Fitting a minibinder to a Pseudonocardia DNA ligase

How can a pair of helices cover a surface where charged and oily side chains lie close together? This site on an ATP-dependent DNA ligase from Pseudonocardia mixes arginines, an aspartate, leucines and prolines across its strands and loops. A binder must bury nonpolar surface without leaving charges stranded away from water or a partner. All structures and outcomes here come from computation rather than measurement.

The target sequence is: MDRPAFVLHEHRRPQHHFDLRLEENGVLRSWAVPRGMPVGPSDNRLAVPVPDHAMDHLDYTDADKDVADTGWWEEHDRNERRIVFTLHGRGEPRRYVLVHTGRDWLLRLTKEQPGATS

The 65-residue starting binder, our first running best, is: MKSIEELLKEFKELKKEMMKDASELGISPEIAKQLLREKFDFIIAQQGFENHKEIHKAMEEILFQ

The two are predicted to dock like this:
Amino acid sequence: MDRPAFVLHEHRRPQHHFDLRLEENGVLRSWAVPRGMPVGPSDNRLAVPVPDHAMDHLDYTDADKDVADTGWWEEHDRNERRIVFTLHGRGEPRRYVLVHTGRDWLLRLTKEQPGATS
Amino acid sequence: MKSIEELLKEFKELKKEMMKDASELGISPEIAKQLLREKFDFIIAQQGFENHKEIHKAMEEILFQ
């Protein structure tokens, strides 16, 4: 059964921001998402790639870092410029796209979401 | 640590790169400028200049050029 883990960490310092971490190939591939995950269909978020983390970071917390969401993720499409994926966290599943835009990534909700009928 | 002068030079280069990349990907200039602001704010905070009024003013001028 292949249900790779994810965690969304919330950081208070040095400034308030979030980190999205997706389990892949035995590590947590990570992006800083300073404004947090998009909540509406018109939200465009900067995602800054940061170094991979070891798997024991999934549940790591301290005085300045909390687990804002966690669960598993599933990939729907991938190439060098994009990853389309669904996060199965504490709430309803949400589908996103990460688009590589040179040095950084753009993070959006997809128009189609799990549970929608086409 | 980068000086303020070096950061502003970097911001100009990042704007040039982001606007070019956004155009090639069909991302609107408005979205590209929003992403640039998020990037600049992130960098400013990481360098310890979050409360520095002059760097924020200079950043706004770069974004509107």
């Amino acid at each position: 059964m292949d249900r790779p883990a994810f965690v969304l960490h919330e950081h208070r310092r040095p400034q308030h921001h979030f980190d999205l971490r997706l389990e892949e190939n035995g590590v947590l591939r990570s992006w800083a998402v300073p404004r947090g995950m998009p909540v509406g269909p018109s939200d465009n978020r900067l995602a800054v790639p940061v170094p991979d983390h070891a798997m024991d970071h999934l549940d790591y917390t301290d005085a300045d870092k909390d687990v804002a969401d966690t669960g598993w993720w599933e990939e729907h499409d991938r190439n060098e410029r994009r990853i389309v994926f669904t996060l199965h966290g504490r709430g309803e599943p949400r589908r996103y796209v990460l688009v590589h835009t040179g040095r950084d990534w753009l993070l959006r909700l997809t128009k189609e979401q799990p549970g929608a009928t086409s | 640590m980068k000086s303020i002068e070096e950061l502003l030079k970097e911001f100009k280069e990042l704007k040039k790169e982001m606007m070019k990349d956004a155009s090639e990907l069909g991302i609107s200039p408005e979205i590209a400028k929003q992403l640039l602001r998020e990037k600049f704010d992130f960098i400013i905070a990481q360098q310890g200049f979050e409360n520095h009024k002059e760097i924020h003013k200079a950043m706004e001028e770069i974004l509107f050029q």

The binder's first helix lies against target Arg81, Thr101 and Arg103. Its second runs past target Asn44, Leu46 and Arg35 toward His17 and Gln15.

With alanine in place of Ile31 and valine in place of Phe42, how does the binder compare with the running best? It is predicted to bind far more weakly. On the second helix, Ile31 rests on target Asn44, and Phe42 on target His17, Ala32 and Pro34. The variant cannot be placed reliably. Smaller side chains probably give up useful packing, though neither change is tested alone.

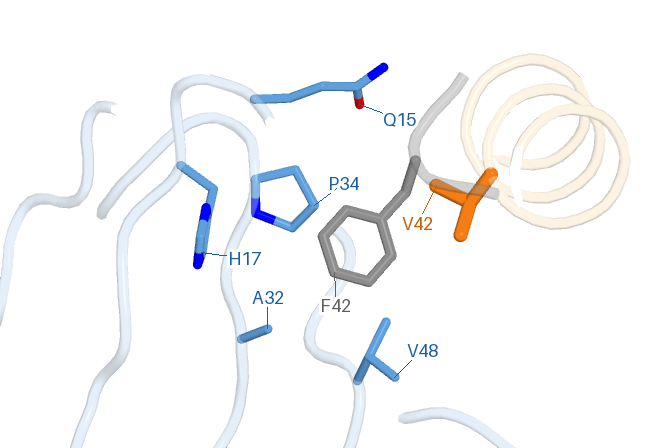
Valine in place of binder Phe42 near target His17, Ala32 and Pro34, with the old side chain gray, the new one orange and target residues blue. The close-ups each come from a single predicted structure, whose polar contacts are dashed; a bond that most other predictions lack is treated as absent in the text.

Does the binder attach better with serine in place of Glu17 and arginine in place of Phe42? No, it is predicted to attach far less well, and no dependable bound arrangement emerges. The changes remove the first-helix acid that pairs with target Arg103 and put a charge where the ring meets target Ala32 and Pro34. Either could be responsible.

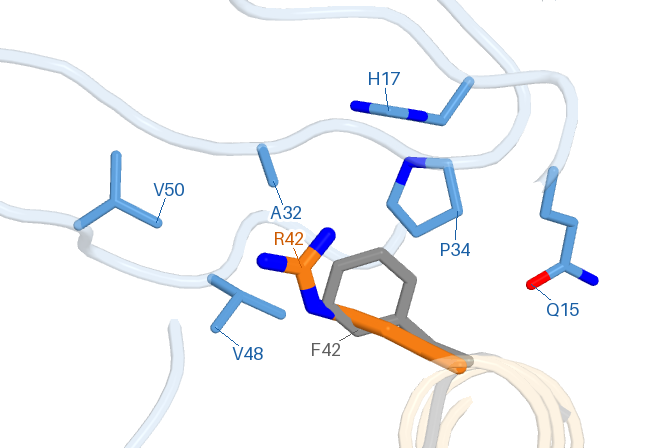
Arginine in place of binder Phe42, with target His17, Ala32 and Pro34.

Would aspartate in place of Glu38 give a better binder? Yes, a far better one in the prediction, and it becomes the running best. The shorter second-helix acid keeps the salt bridge to target Arg35 and the packing against target Leu46, but gives up a hydrogen bond to that leucine's backbone. Binder Glu17 gains packing against target Arg103, and binder Phe42 reaches target Val48, suggesting that the shorter link lets the helices settle more snugly.

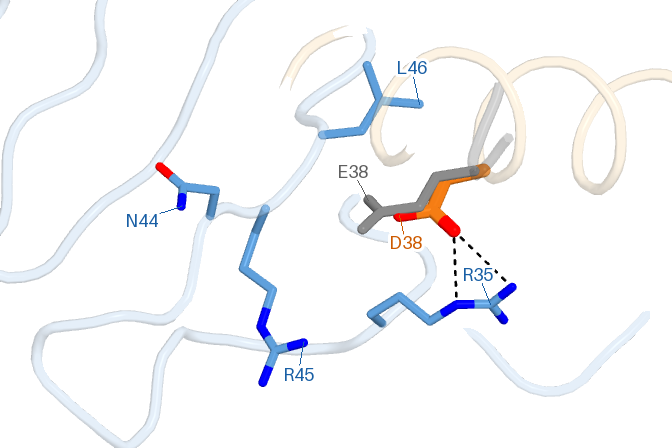
Aspartate in place of binder Glu38, with target Arg35 and Leu46.

Is binding up, down or flat with leucine in place of the binder's Met18? Predicted binding is about flat, so methionine stays. This first-helix residue only grazes target Asp104, and leucine only grazes target Thr101, so neither seems to bury much surface.

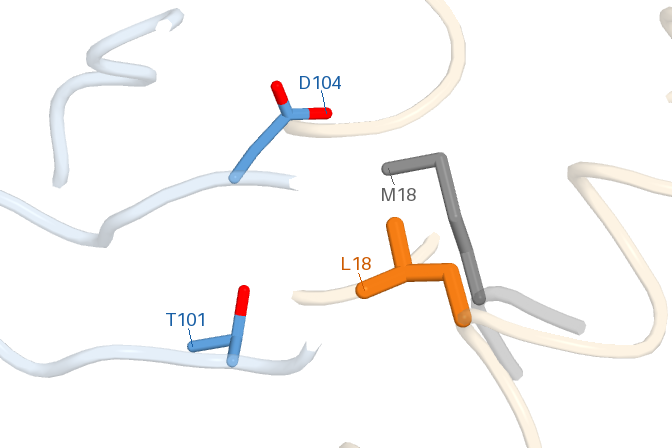
Leucine in place of binder Met18, with target Thr101 and Asp104.

Does isoleucine in place of the binder's Met18 improve, impair or maintain binding? It is expected to maintain it, and the running best stands. The branched side chain, like the flexible one it replaces, makes only glancing contact with target Asp104.

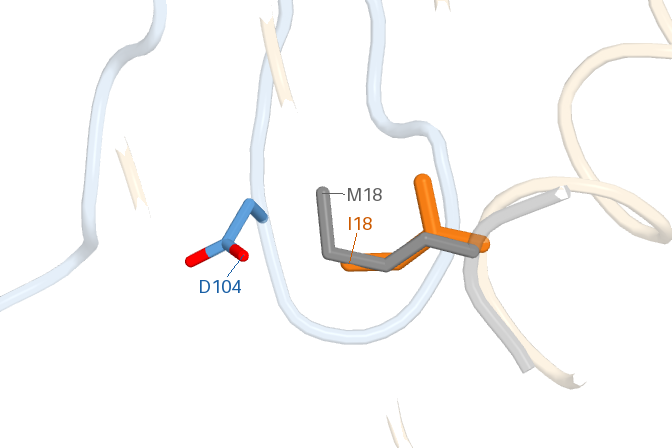
Isoleucine in place of binder Met18, with target Asp104.

Does the binder tolerate alanine in place of Glu17 together with tyrosine in place of Met18? Yes, with predicted affinity about unchanged, and neither is kept. Alanine forfeits the salt bridge to target Arg103, while tyrosine lies against that arginine and hydrogen-bonds to target Asp104. Binder Asp21 takes over the pairing with the arginine, so gains and losses may cancel.

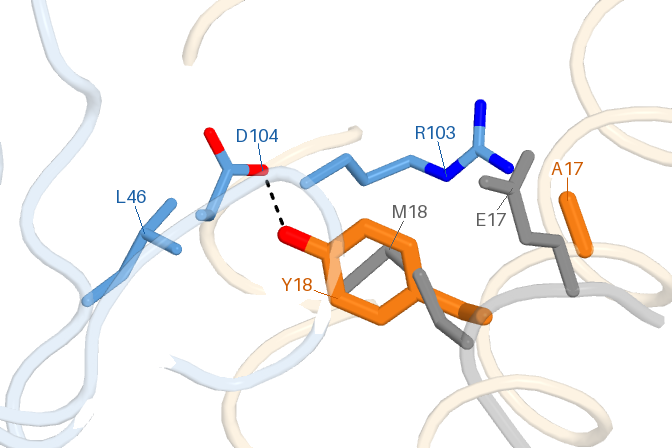
Tyrosine in place of binder Met18 and alanine in place of binder Glu17, with target Leu46, Arg103 and Asp104.

How does a binder with tryptophan in place of Asp38 compare with the running best? Its computed binding is far weaker, and its position on the target becomes uncertain. A bulky, neutral ring cannot reproduce the salt bridge to target Arg35 and may not fit beside target Leu46.

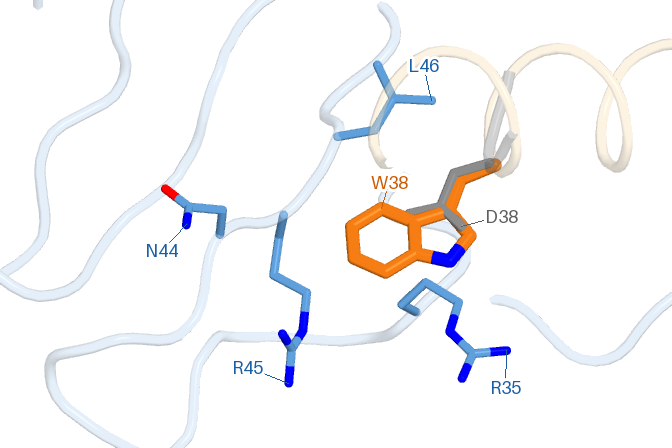
Tryptophan in place of binder Asp38, with target Arg35 and Leu46.

With aspartate in place of Leu14 and methionine in place of Gln46, does the binder attach better? Yes, it is predicted to, and both changes join the running best. On the first helix, Asp14 turns a packing contact with target Arg103 into a salt bridge, despite the like charge of target Asp104 nearby. On the second, Met46 settles against target Pro14 and His17, where glutamine only brushes the proline. Binder Asp21 also gains a salt bridge to target Arg81 and a hydrogen bond to the backbone of target Gly102. The credit cannot be divided between the changes.

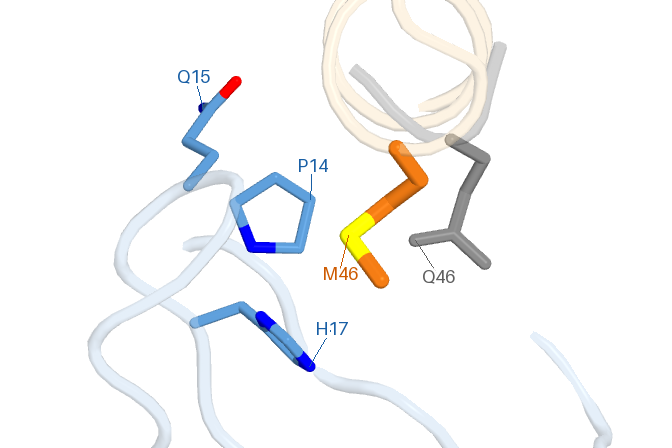
Methionine in place of binder Gln46, with target Pro14, Gln15 and His17.

Would asparagine in place of Ile27 and methionine in place of Leu35 make a better binder? No, the prediction is a far worse one. Ile27, in the binder's loop, and Leu35, on its second helix, both touch target Leu106. Neither replacement does: asparagine skims target Asn44, and methionine lies against target Asn44 and Leu46. Uncovering that oily patch plausibly explains the loss.

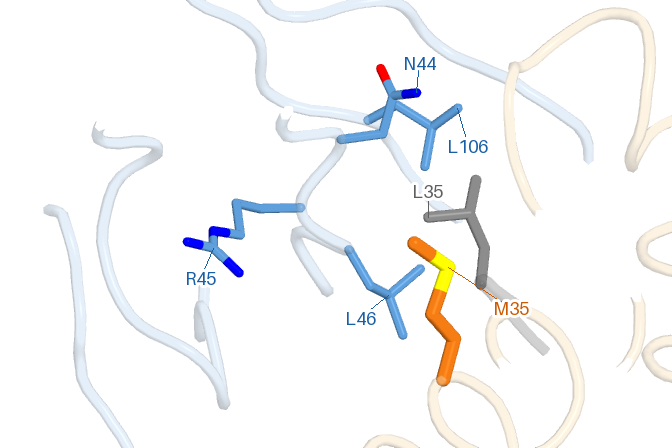
Methionine in place of binder Leu35, with target Asn44, Leu46 and Leu106.

Up, down or flat: where does binding go with aspartate in place of the binder's Glu24? It is modelled as roughly flat, and glutamate stays. This first-helix acid scarcely reaches target Arg81 and the shorter one makes no lasting contact, so little seems to be at stake.

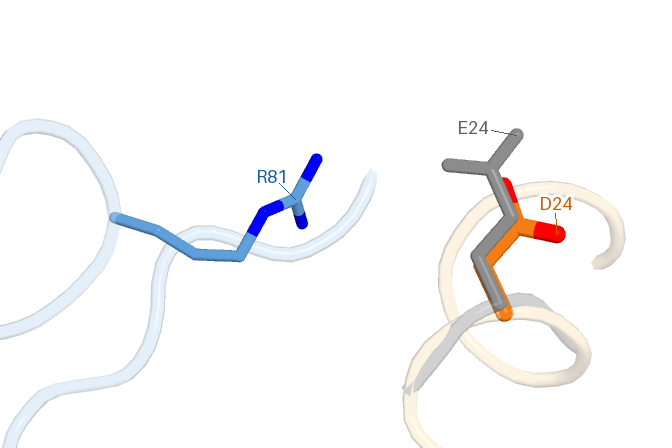
Aspartate in place of binder Glu24, with target Arg81.

Do isoleucine in place of Glu13 and serine in place of Glu17 improve, impair or maintain the binder's hold? They are predicted to impair it greatly. Position 13 loses a marginal contact with target Arg103, while serine hydrogen-bonds to that arginine where glutamate packs against it. The salt bridges from binder Asp14 and Asp21 both disappear. Removing two acids may weaken the first helix's attraction to the target's arginines.

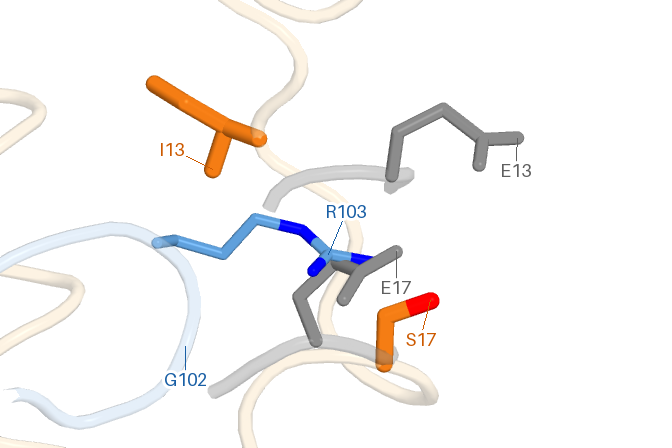
Serine in place of binder Glu17 and isoleucine in place of binder Glu13, with target Gly102 and Arg103.

Can the binder take valine in place of Asp21 and tyrosine in place of Phe42 without losing affinity? Yes, computed affinity is about the same, and the running best stands. Valine still touches target Thr101 but lacks the polar links to target Arg81 and Gly102. Tyrosine keeps the ring's contacts and adds target Val48, which may offset a loss at position 21.

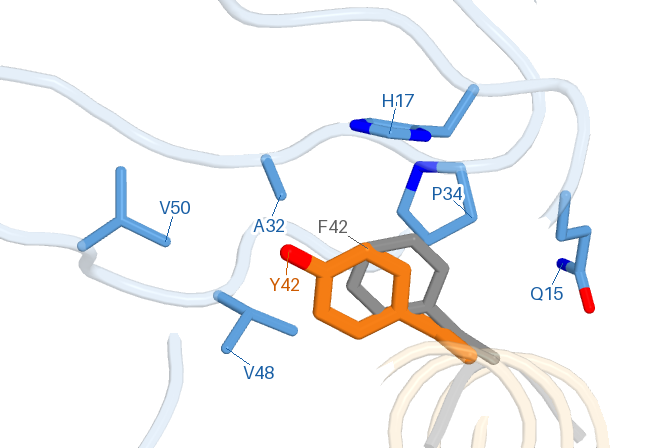
Tyrosine in place of binder Phe42, with target His17, Ala32, Pro34 and Val48.

How does the binder fare against the running best with asparagine in place of Asp21? It is predicted to bind far more weakly. The similarly sized but neutral amide loses the salt bridge to target Arg81, and its backbone hydrogen-bond partner shifts from target Gly102 to Thr101. Neighbouring first-helix contacts also fall away. Charge probably matters here, although the valine and tyrosine variant manages without it.

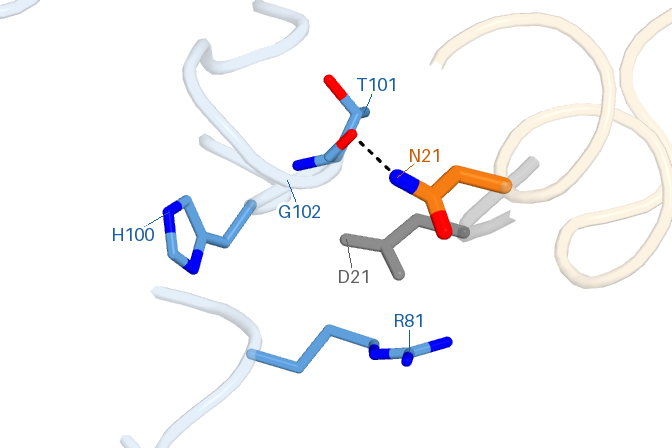
Asparagine in place of binder Asp21, with target Arg81, Thr101 and Gly102.

Does lysine in place of Leu35 make the binder attach better? No, modelled attachment is far poorer. Lysine still contacts target Leu46 and Leu106, but burying its charge between leucines is likely costly. Binder Asp14 also loses its salt bridge to target Arg103.

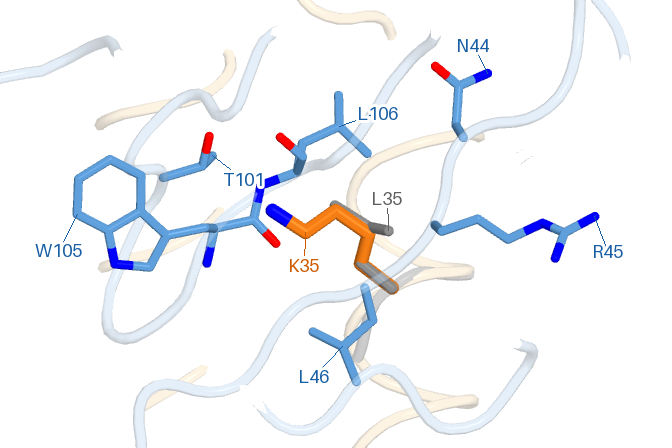
Lysine in place of binder Leu35, with target Leu46 and Leu106.

Would isoleucine in place of Met18 give a better binder than the present running best? Yes, a better one by prediction, and the change is kept. Both side chains rest on target Thr101, so the contacts alone do not explain the gain. The same change is neutral before Asp14 and Met46 arrive, when position 18 hardly meets the target, so its shape may count only once it sits in the interface.

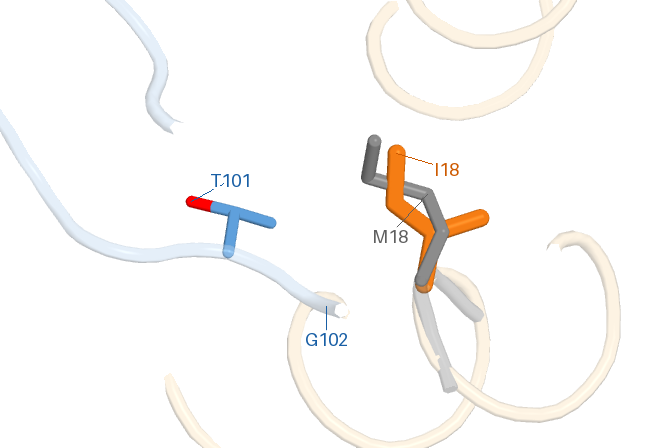
Isoleucine in place of binder Met18, with target Thr101 and Gly102.

Is binding up, down or flat with glycine in place of the binder's Ala45? It is predicted to be about flat, and alanine stays. Its methyl group, on the second helix, leans on target Gln15, whereas glycine merely brushes target Pro14 and Gln15. That packing appears to contribute little.

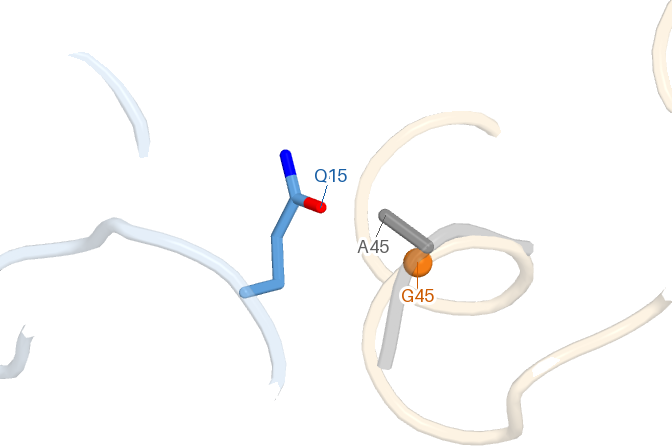
Glycine in place of binder Ala45, with target Gln15.

Does glutamate in place of the binder's Leu35 improve, impair or maintain binding? It is expected to impair it severely. Glutamate keeps contact with target Leu46 and Leu106 and hydrogen-bonds to target Thr101, but brings its negative charge near target Asp104. Since lysine also fares badly, the likelier shared problem is charge of either sign on a nonpolar patch.

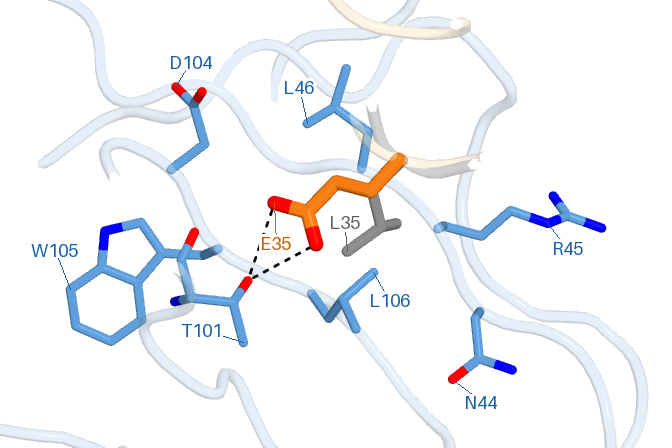
Glutamate in place of binder Leu35, with target Leu46, Thr101, Asp104 and Leu106.

The best design overall carries aspartate in place of Leu14, isoleucine in place of Met18, aspartate in place of Glu38 and methionine in place of Gln46. It is predicted to bind far better than the start, with a confidently modelled interface.

Its sequence is: MKSIEELLKEFKEDKKEIMKDASELGISPEIAKQLLRDKFDFIIAMQGFENHKEIHKAMEEILFQ

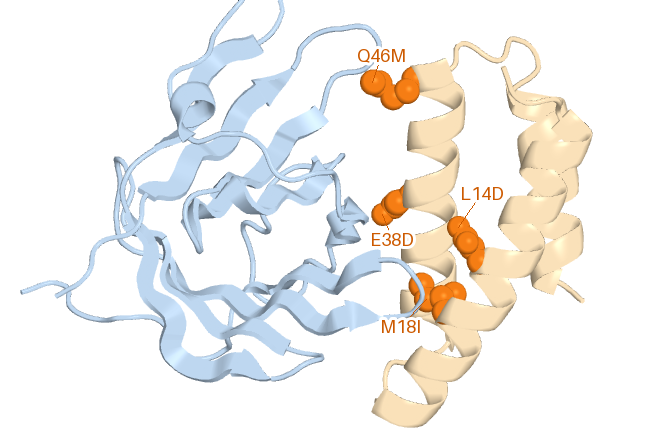
The final complex, with the target pale blue, the binder pale orange and side chains that differ from the start as orange spheres.

Against this target, the predictions favor an acidic first helix, with Asp14 and Glu17 facing target Arg103, Asp21 pairing with target Arg81, and, in that setting, Ile18 against target Thr101. In the middle they favor nonpolar Ile27 and Leu35 over the patch formed by target Leu106 and Leu46, beside a short acid at binder position 38 for target Arg35. Farther along they favor an aromatic ring at binder position 42 against target His17, Ala32 and Pro34, with methionine at binder position 46 by target Pro14. The evidence for binder positions 14, 17, 27, 42 and 46 comes only from paired changes, and positions 24 and 45 tolerate the small changes tried. The predictions argue against a charge at binder position 35, bulk at 38, asparagine at 21, losing the acids at 13 and 17 together and, less certainly, giving up the ring at 42.